# A nanobody against an FHA domain protein from Chthoniobacter

## The covered surface

The binder covers a stretch of β-strands on an FHA domain containing protein from Chthoniobacter, along with the chain's N-terminus and several adjoining loops. The surface mixes aliphatic and aromatic side chains with polar and charged ones.

Target sequence: MKILTIGRKGTDIVLEDAEKQISRLHAELTITDNGRYYLVDCGSSNGTAIKRNGAWKPVKQEYVSGDDEVRFGGYFSIQVSDLLRKAQEPVTRYS

The starting binder is a nanobody (VHH) of 113 residues: DVQLVESGGGLVQPGGSLRLSCAASESISKNPLVAWYRQGPGEQRELVAVIFYDEIRFYADSVKGRFTISRDNAKNMVYLLMSNLRPEDTAVYYCNRKGSEPWGQGTQVTVSS

All structures and binding outcomes here are computed predictions, and none has been measured. Residues are numbered sequentially along each chain, without an antibody numbering scheme. Each step mutates the best design so far, called the template, and is compared with it.

## CDR2 and its neighbours on the target's strands

Step 1 combines A35G in CDR1 with Y53F in CDR2, and the variant ranks far lower. In the template, binder Ala35 grazes target Ile3, while binder Tyr53 lies against target Lys60 and Gln61 and hydrogen bonds to the latter. The variant cannot be placed reliably. The missing hydroxyl or the more flexible glycine could be responsible.

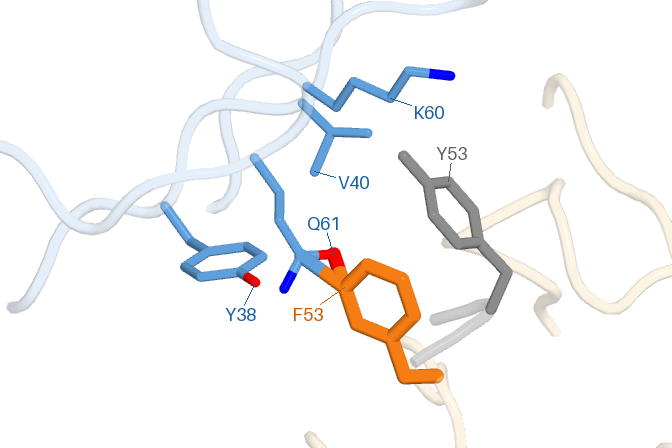
Y53F near target Tyr38, Val40, Lys60 and Gln61, with the old side chain gray, the new one orange and target residues blue. In every panel, a dashed line is a polar contact in that particular model; a bond that most other predictions lack is treated as absent in the text.

Step 2, F58I in CDR2, is predicted to improve binding. Binder Phe58 spans target Met1, Thr30, Thr32, Tyr38 and Tyr63. Isoleucine keeps Met1, Thr32 and Tyr38, and binder Phe52 now reaches Thr30. A smaller hydrophobic side chain may let this region settle more comfortably. The variant becomes the template.

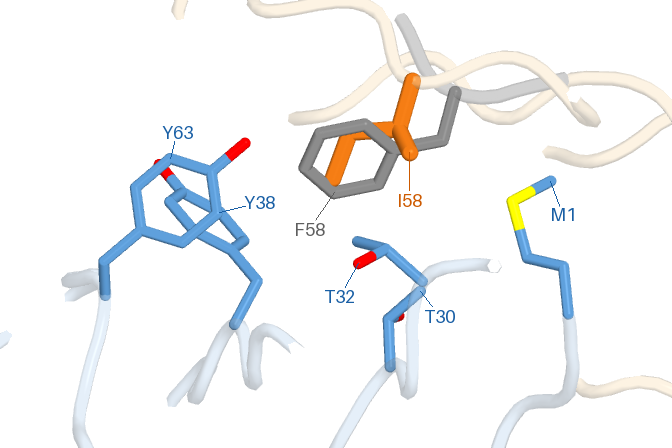
F58I with target Met1, Thr30, Thr32, Tyr38 and Tyr63.

Step 3 introduces K98N in CDR3 and ranks about level with the template. Like the lysine, asparagine touches target Thr5, and it adds contact and a hydrogen bond with target Glu28. Binder Phe52 loses Thr30, however, which may offset the gain. The template is unchanged.

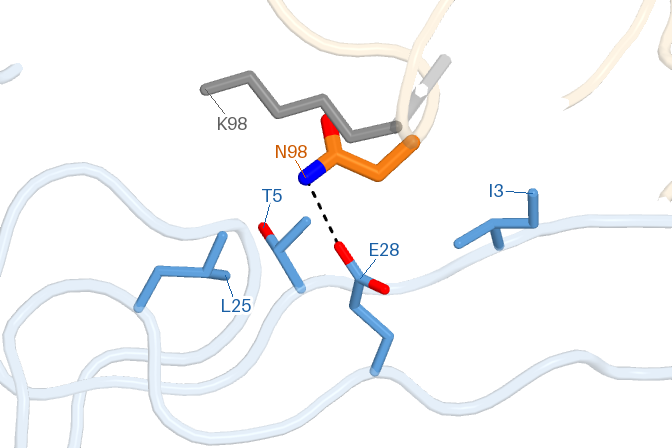
K98N with target Ile3, Thr5, Leu25 and Glu28.

In step 4, F52I in CDR2 is predicted to leave binding much as it is. Isoleucine still covers target Tyr38 and Val40. Contact with target Thr30 passes to binder Ile58, and binder Glu55 gains a hydrogen bond to target Gln61. An aromatic ring thus seems unnecessary here, although the template keeps phenylalanine.

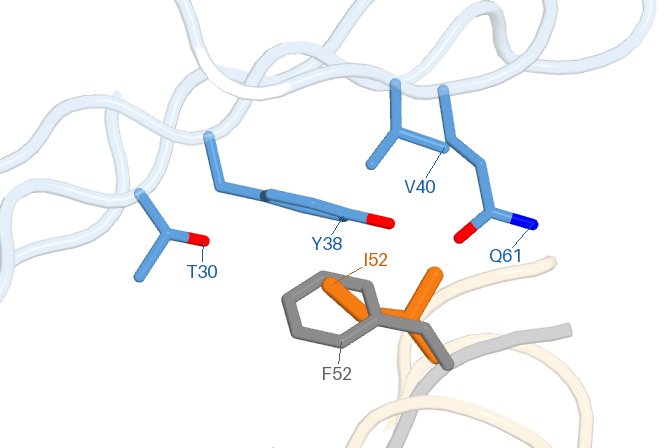
F52I with target Thr30, Tyr38, Val40 and Gln61.

## CDR1 and CDR2 around target Val40

Step 5, P32K in CDR1, is expected to give a much weaker binder. Binder Pro32 rests on target Val40 and Cys42, and with lysine no dependable binding mode emerges. This template may rely on the compact, rigid proline to seat the loop, but the contacts do not establish that.

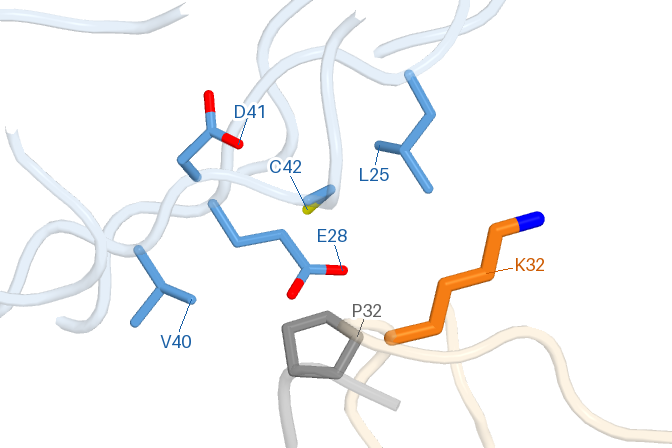
P32K with target Leu25, Glu28, Val40, Asp41 and Cys42.

Step 6 makes F52W, which is predicted to impair binding severely. Binder Phe52 fits among target Thr30, Tyr38 and Val40, whereas the tryptophan variant has no well-defined position on the target. Since isoleucine is tolerated, the likely problem is that the indole is too large.

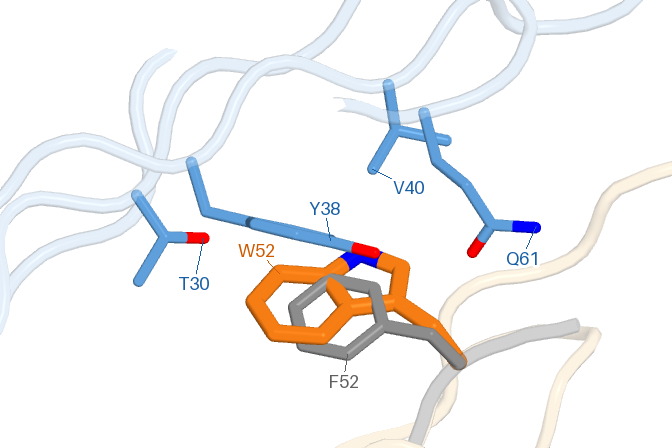
F52W with target Thr30, Tyr38, Val40 and Gln61.

With D54T in CDR2, step 7 ranks far lower. Binder Asp54 only brushes target Gln61 in this template, yet the threonine variant cannot be docked with any certainty. So light a contact does not explain the loss. One possibility is that a β-branched residue suits the loop's backbone poorly.

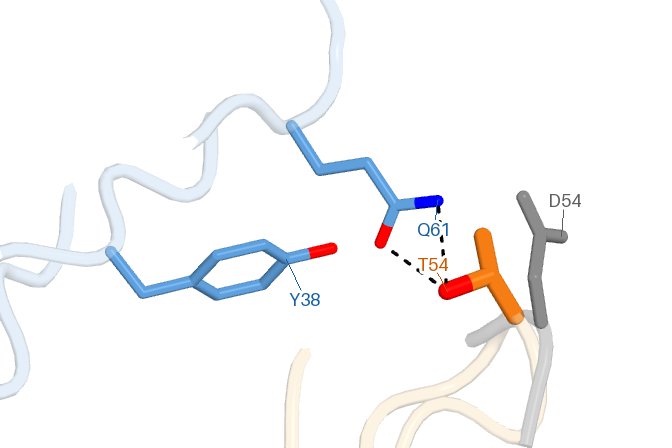
D54T with target Tyr38 and Gln61.

Step 8 pairs L33I in CDR1 with F52D and is expected to yield a far weaker binder. Binder Leu33 lies against target Ile3 and Glu28, and binder Phe52 against Thr30, Tyr38 and Val40. The variant finds no reliable placement. Burying a carboxylate on that largely nonpolar patch is probably costly, though the altered branching at position 33 may contribute.

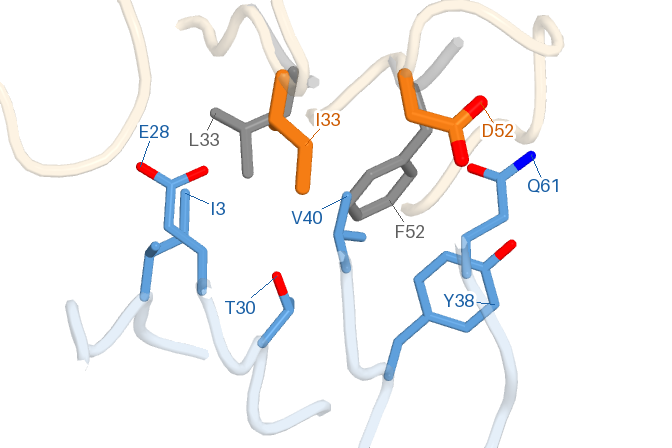
F52D and L33I laid onto the template's pose, with target Ile3, Glu28, Thr30, Tyr38, Val40 and Gln61.

In step 9, Y53G is predicted to impair binding greatly. Here binder Tyr53 covers target Val40, Lys60 and Gln61 and hydrogen bonds to the backbone of target Asp41. Glycine has no side chain to do either, which plausibly explains why the modelled complex becomes uncertain.

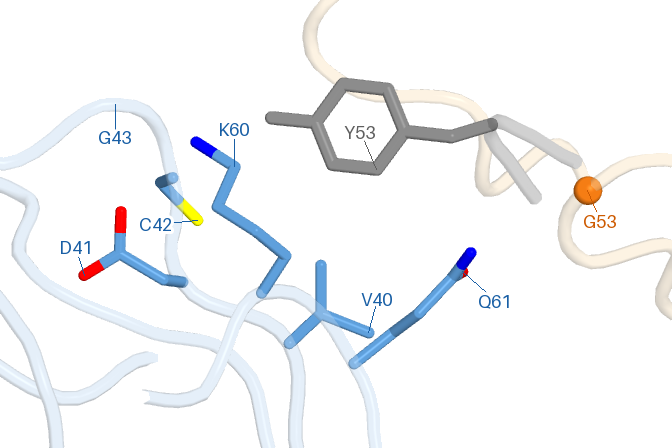
Y53G with target Val40, Asp41, Lys60 and Gln61.

Step 10 places Y53D at the same site and ranks lower, again without a trustworthy binding mode. Aspartate is polar but short, and probably cannot replace the ring's broad contact with target Val40, Lys60 and Gln61. The template still carries F58I alone.

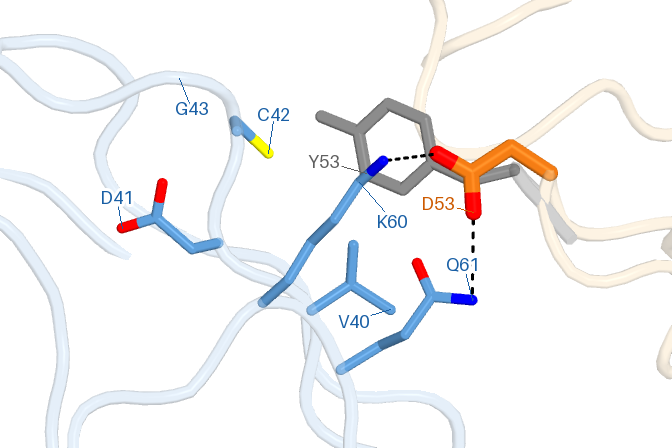
Y53D with target Val40, Asp41, Lys60 and Gln61.

## The target's Tyr38 to Tyr63 face and Glu28

Step 11, I56H in CDR2, is expected to produce a much stronger binder. Binder Ile56 touches only target Tyr38. Histidine keeps that contact, extends to target Tyr63 and hydrogen bonds to it. A flat ring bearing polar nitrogens appears well matched to these tyrosines, which offer both aromatic surface and hydroxyl groups. This variant becomes the template.

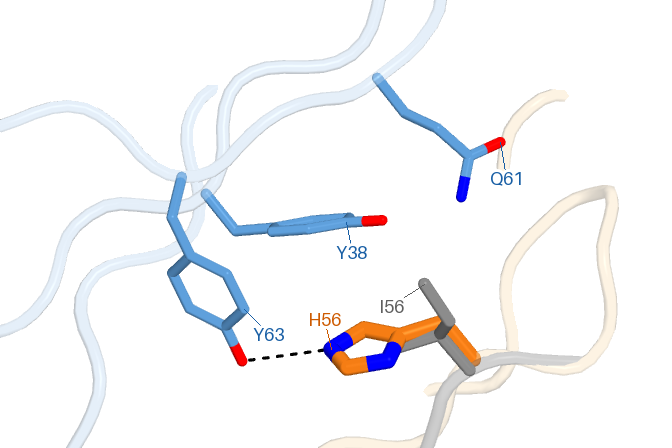
I56H with target Tyr38, Gln61 and Tyr63.

Step 12 applies Y53D to the new template and is predicted to impair binding sharply. The aspartate forms a salt bridge with target Lys60, against which the tyrosine had rested. However, the binder shifts, and its Pro32 loses target Val40. The charge pair apparently cannot substitute for the ring's role in positioning the binder.

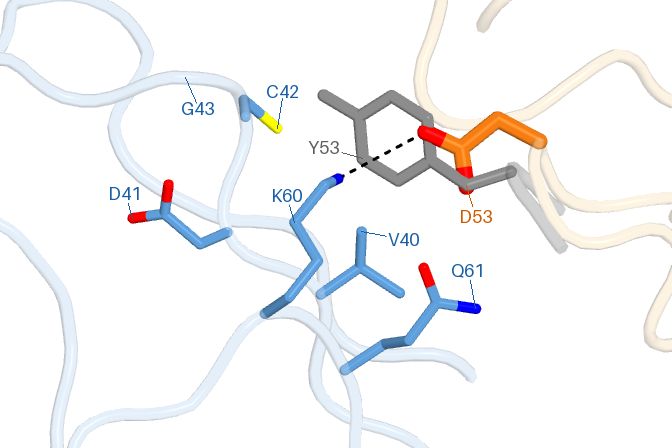
Y53D with target Val40, Asp41, Cys42, Lys60 and Gln61.

Step 13 combines D54N with K98N and ranks higher. Binder Asn54 touches target Gln61, as the aspartate does. In this template binder Lys98 contacts target Ile3 and Thr5 and forms a salt bridge with Asp12. Asn98 keeps Thr5 and trades the rest for contact and a hydrogen bond with target Glu28. K98N alone is neutral on an earlier template and D54N is never tested alone, so neither can take the credit. Both are carried forward.

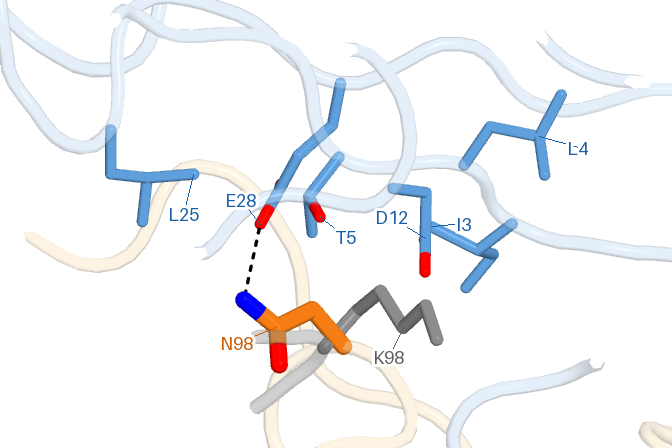
K98N with target Ile3, Thr5, Asp12, Leu25 and Glu28.

## Across the three CDR loops

Step 14, S100D in CDR3, is expected to give a far weaker binder. Neither serine nor aspartate makes lasting contact with the target, but binder Asn98 loses its contact and hydrogen bond with target Glu28. The effect seems indirect, perhaps because the added negative charge displaces CDR3 from that acidic residue.

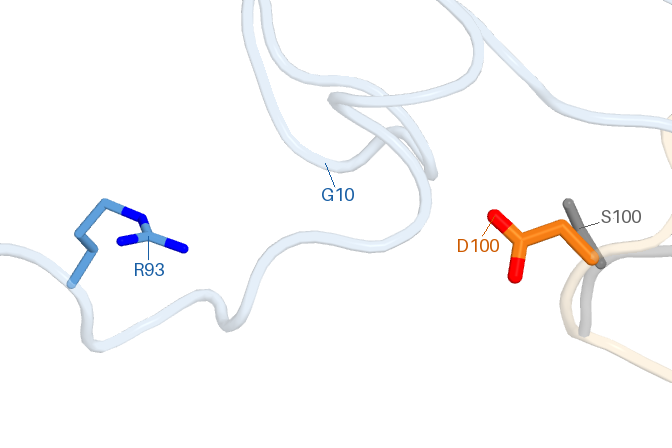
S100D with target Gly10 and Arg93.

Step 15 returns to P32K, which now ranks about the same as the template. Lysine gives up the proline's contacts with target Val40 and Cys42, while binder Asn31 picks up Cys42 and Gly43. Binder Tyr53 loses Val40, and Asn98 no longer rests against Glu28. The mutations acquired since step 5 may anchor the binder well enough for CDR1 to rearrange. Proline is retained.

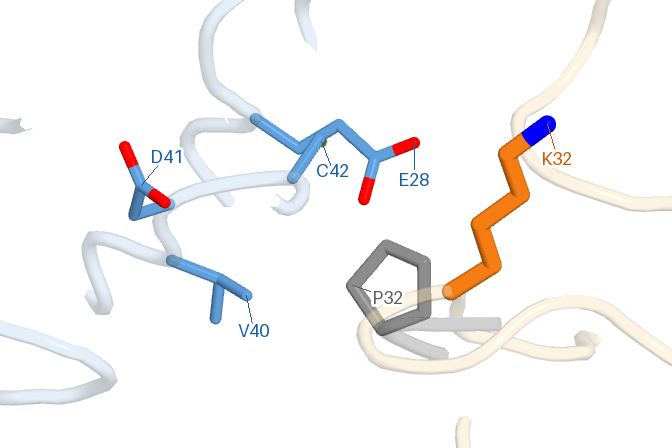
P32K with target Glu28, Val40, Asp41 and Cys42.

For step 16, E101S in CDR3, predicted binding is essentially unchanged. Neither side chain engages the target consistently, so removing the charge seems to matter little. The mutation is not kept.

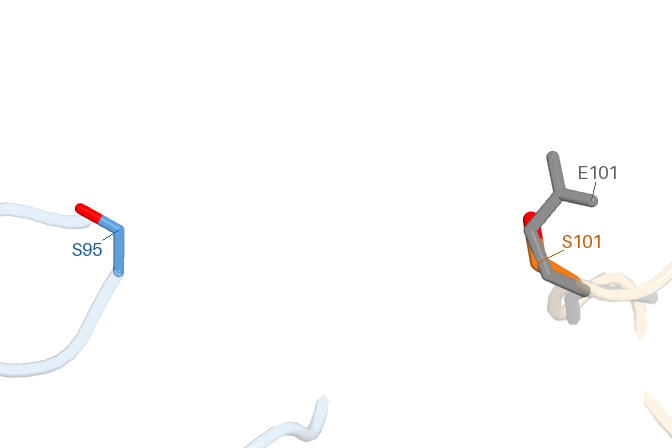
E101S with target Ser95.

Step 17, E55G in CDR2, also ranks level with the template and is set aside. Binder Glu55 has no stable target partner here, nor does glycine, and the loop appears to tolerate the added flexibility.

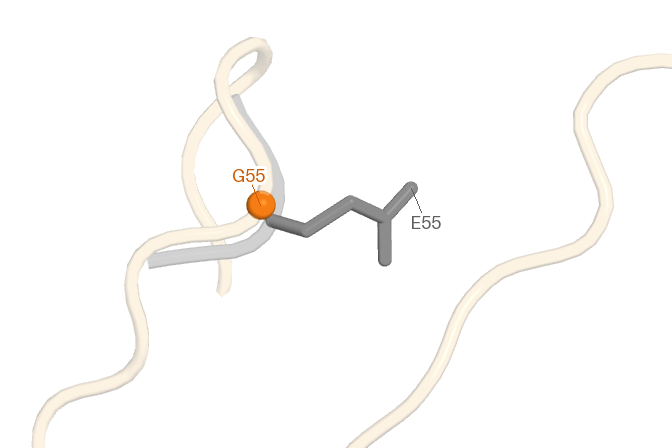
E55G, with no target residue close enough to be drawn.

Step 18 joins F52A with S100N and is predicted to impair binding. Alanine only skims target Tyr38 and Gln61, whereas phenylalanine covers Tyr38 and Val40. Binder Asn100 makes a faint new contact with target Thr5. Lost hydrophobic bulk at position 52 is a plausible cause, but the two mutations are not separated.

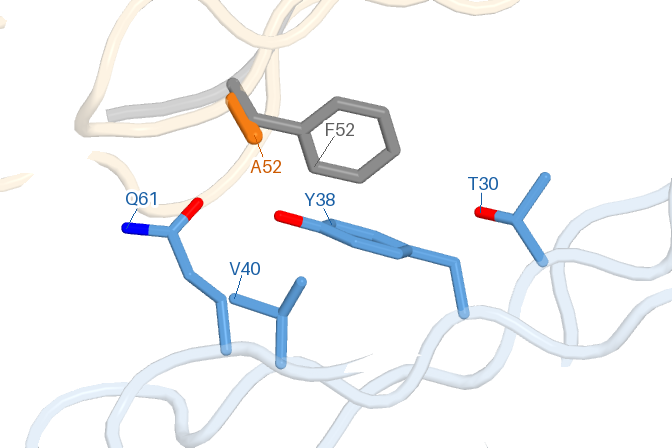
F52A with target Thr30, Tyr38, Val40 and Gln61.

In step 19, P32H is expected to give a binder of similar strength. Histidine makes no sustained contact in place of the proline's with target Val40 and Cys42, and binder Tyr53 loses Val40. A new hydrogen bond from binder Asn54 to target Tyr38 may compensate. The template stays as it is.

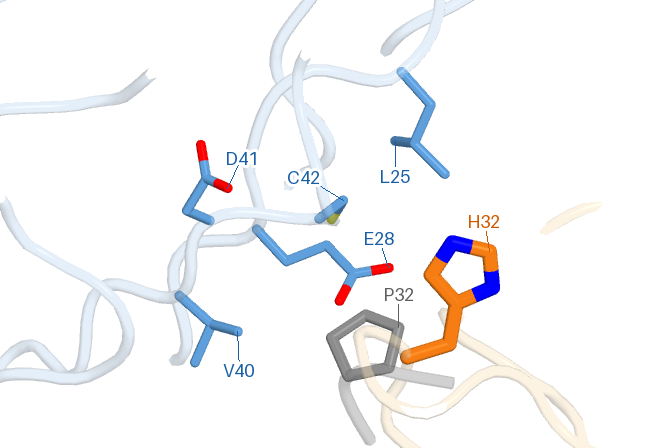
P32H with target Leu25, Glu28, Val40, Asp41 and Cys42.

## The whole interface

The best design is that of step 13, carrying D54N, I56H, F58I and K98N. It ranks far higher than the starting nanobody, and its interface is predicted with confidence.

Final sequence: DVQLVESGGGLVQPGGSLRLSCAASESISKNPLVAWYRQGPGEQRELVAVIFYNEHRIYADSVKGRFTISRDNAKNMVYLLMSNLRPEDTAVYYCNRNGSEPWGQGTQVTVSS

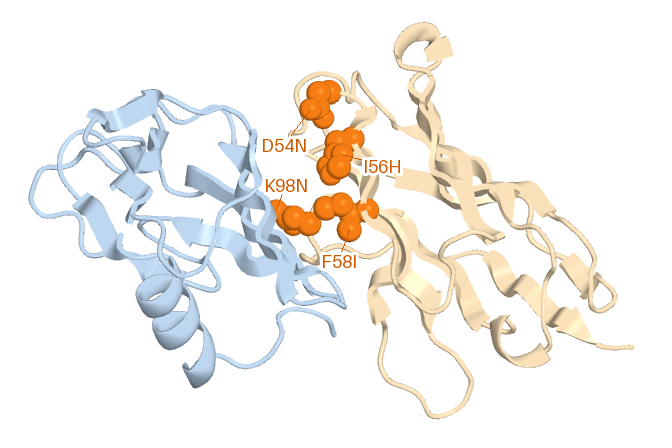
The final complex, with the target pale blue, the binder pale orange and the side chains that differ from the start as orange spheres.

The predictions favor a binder whose CDR2 covers target Tyr38, Val40 and Tyr63. Binder position 52 suits a medium-to-large hydrophobe, phenylalanine or isoleucine. Position 53 favors tyrosine against target Val40, Lys60 and Gln61. Position 56 favors histidine, which can both lie against and hydrogen bond with Tyr63, and position 58 prefers isoleucine to phenylalanine beside target Met1 and Thr32. Asparagines at 54 and 98, facing target Gln61 and Glu28, are favored as a pair.

Binder Leu33 and framework Leu47 cover the target's N-terminal strand, and framework Asp61 meets target Asp33 through a backbone hydrogen bond despite their like charges, but none is varied alone. Positions 55 and 101 tolerate the changes tried. Proline is the safest choice at 32, where tolerance of lysine depends on the template.

The predictions argue against tryptophan at 52, and probably aspartate or alanine there too. They also disfavor threonine at 54, aspartate at 100, and glycine or aspartate at 53, even when that aspartate gains a salt bridge.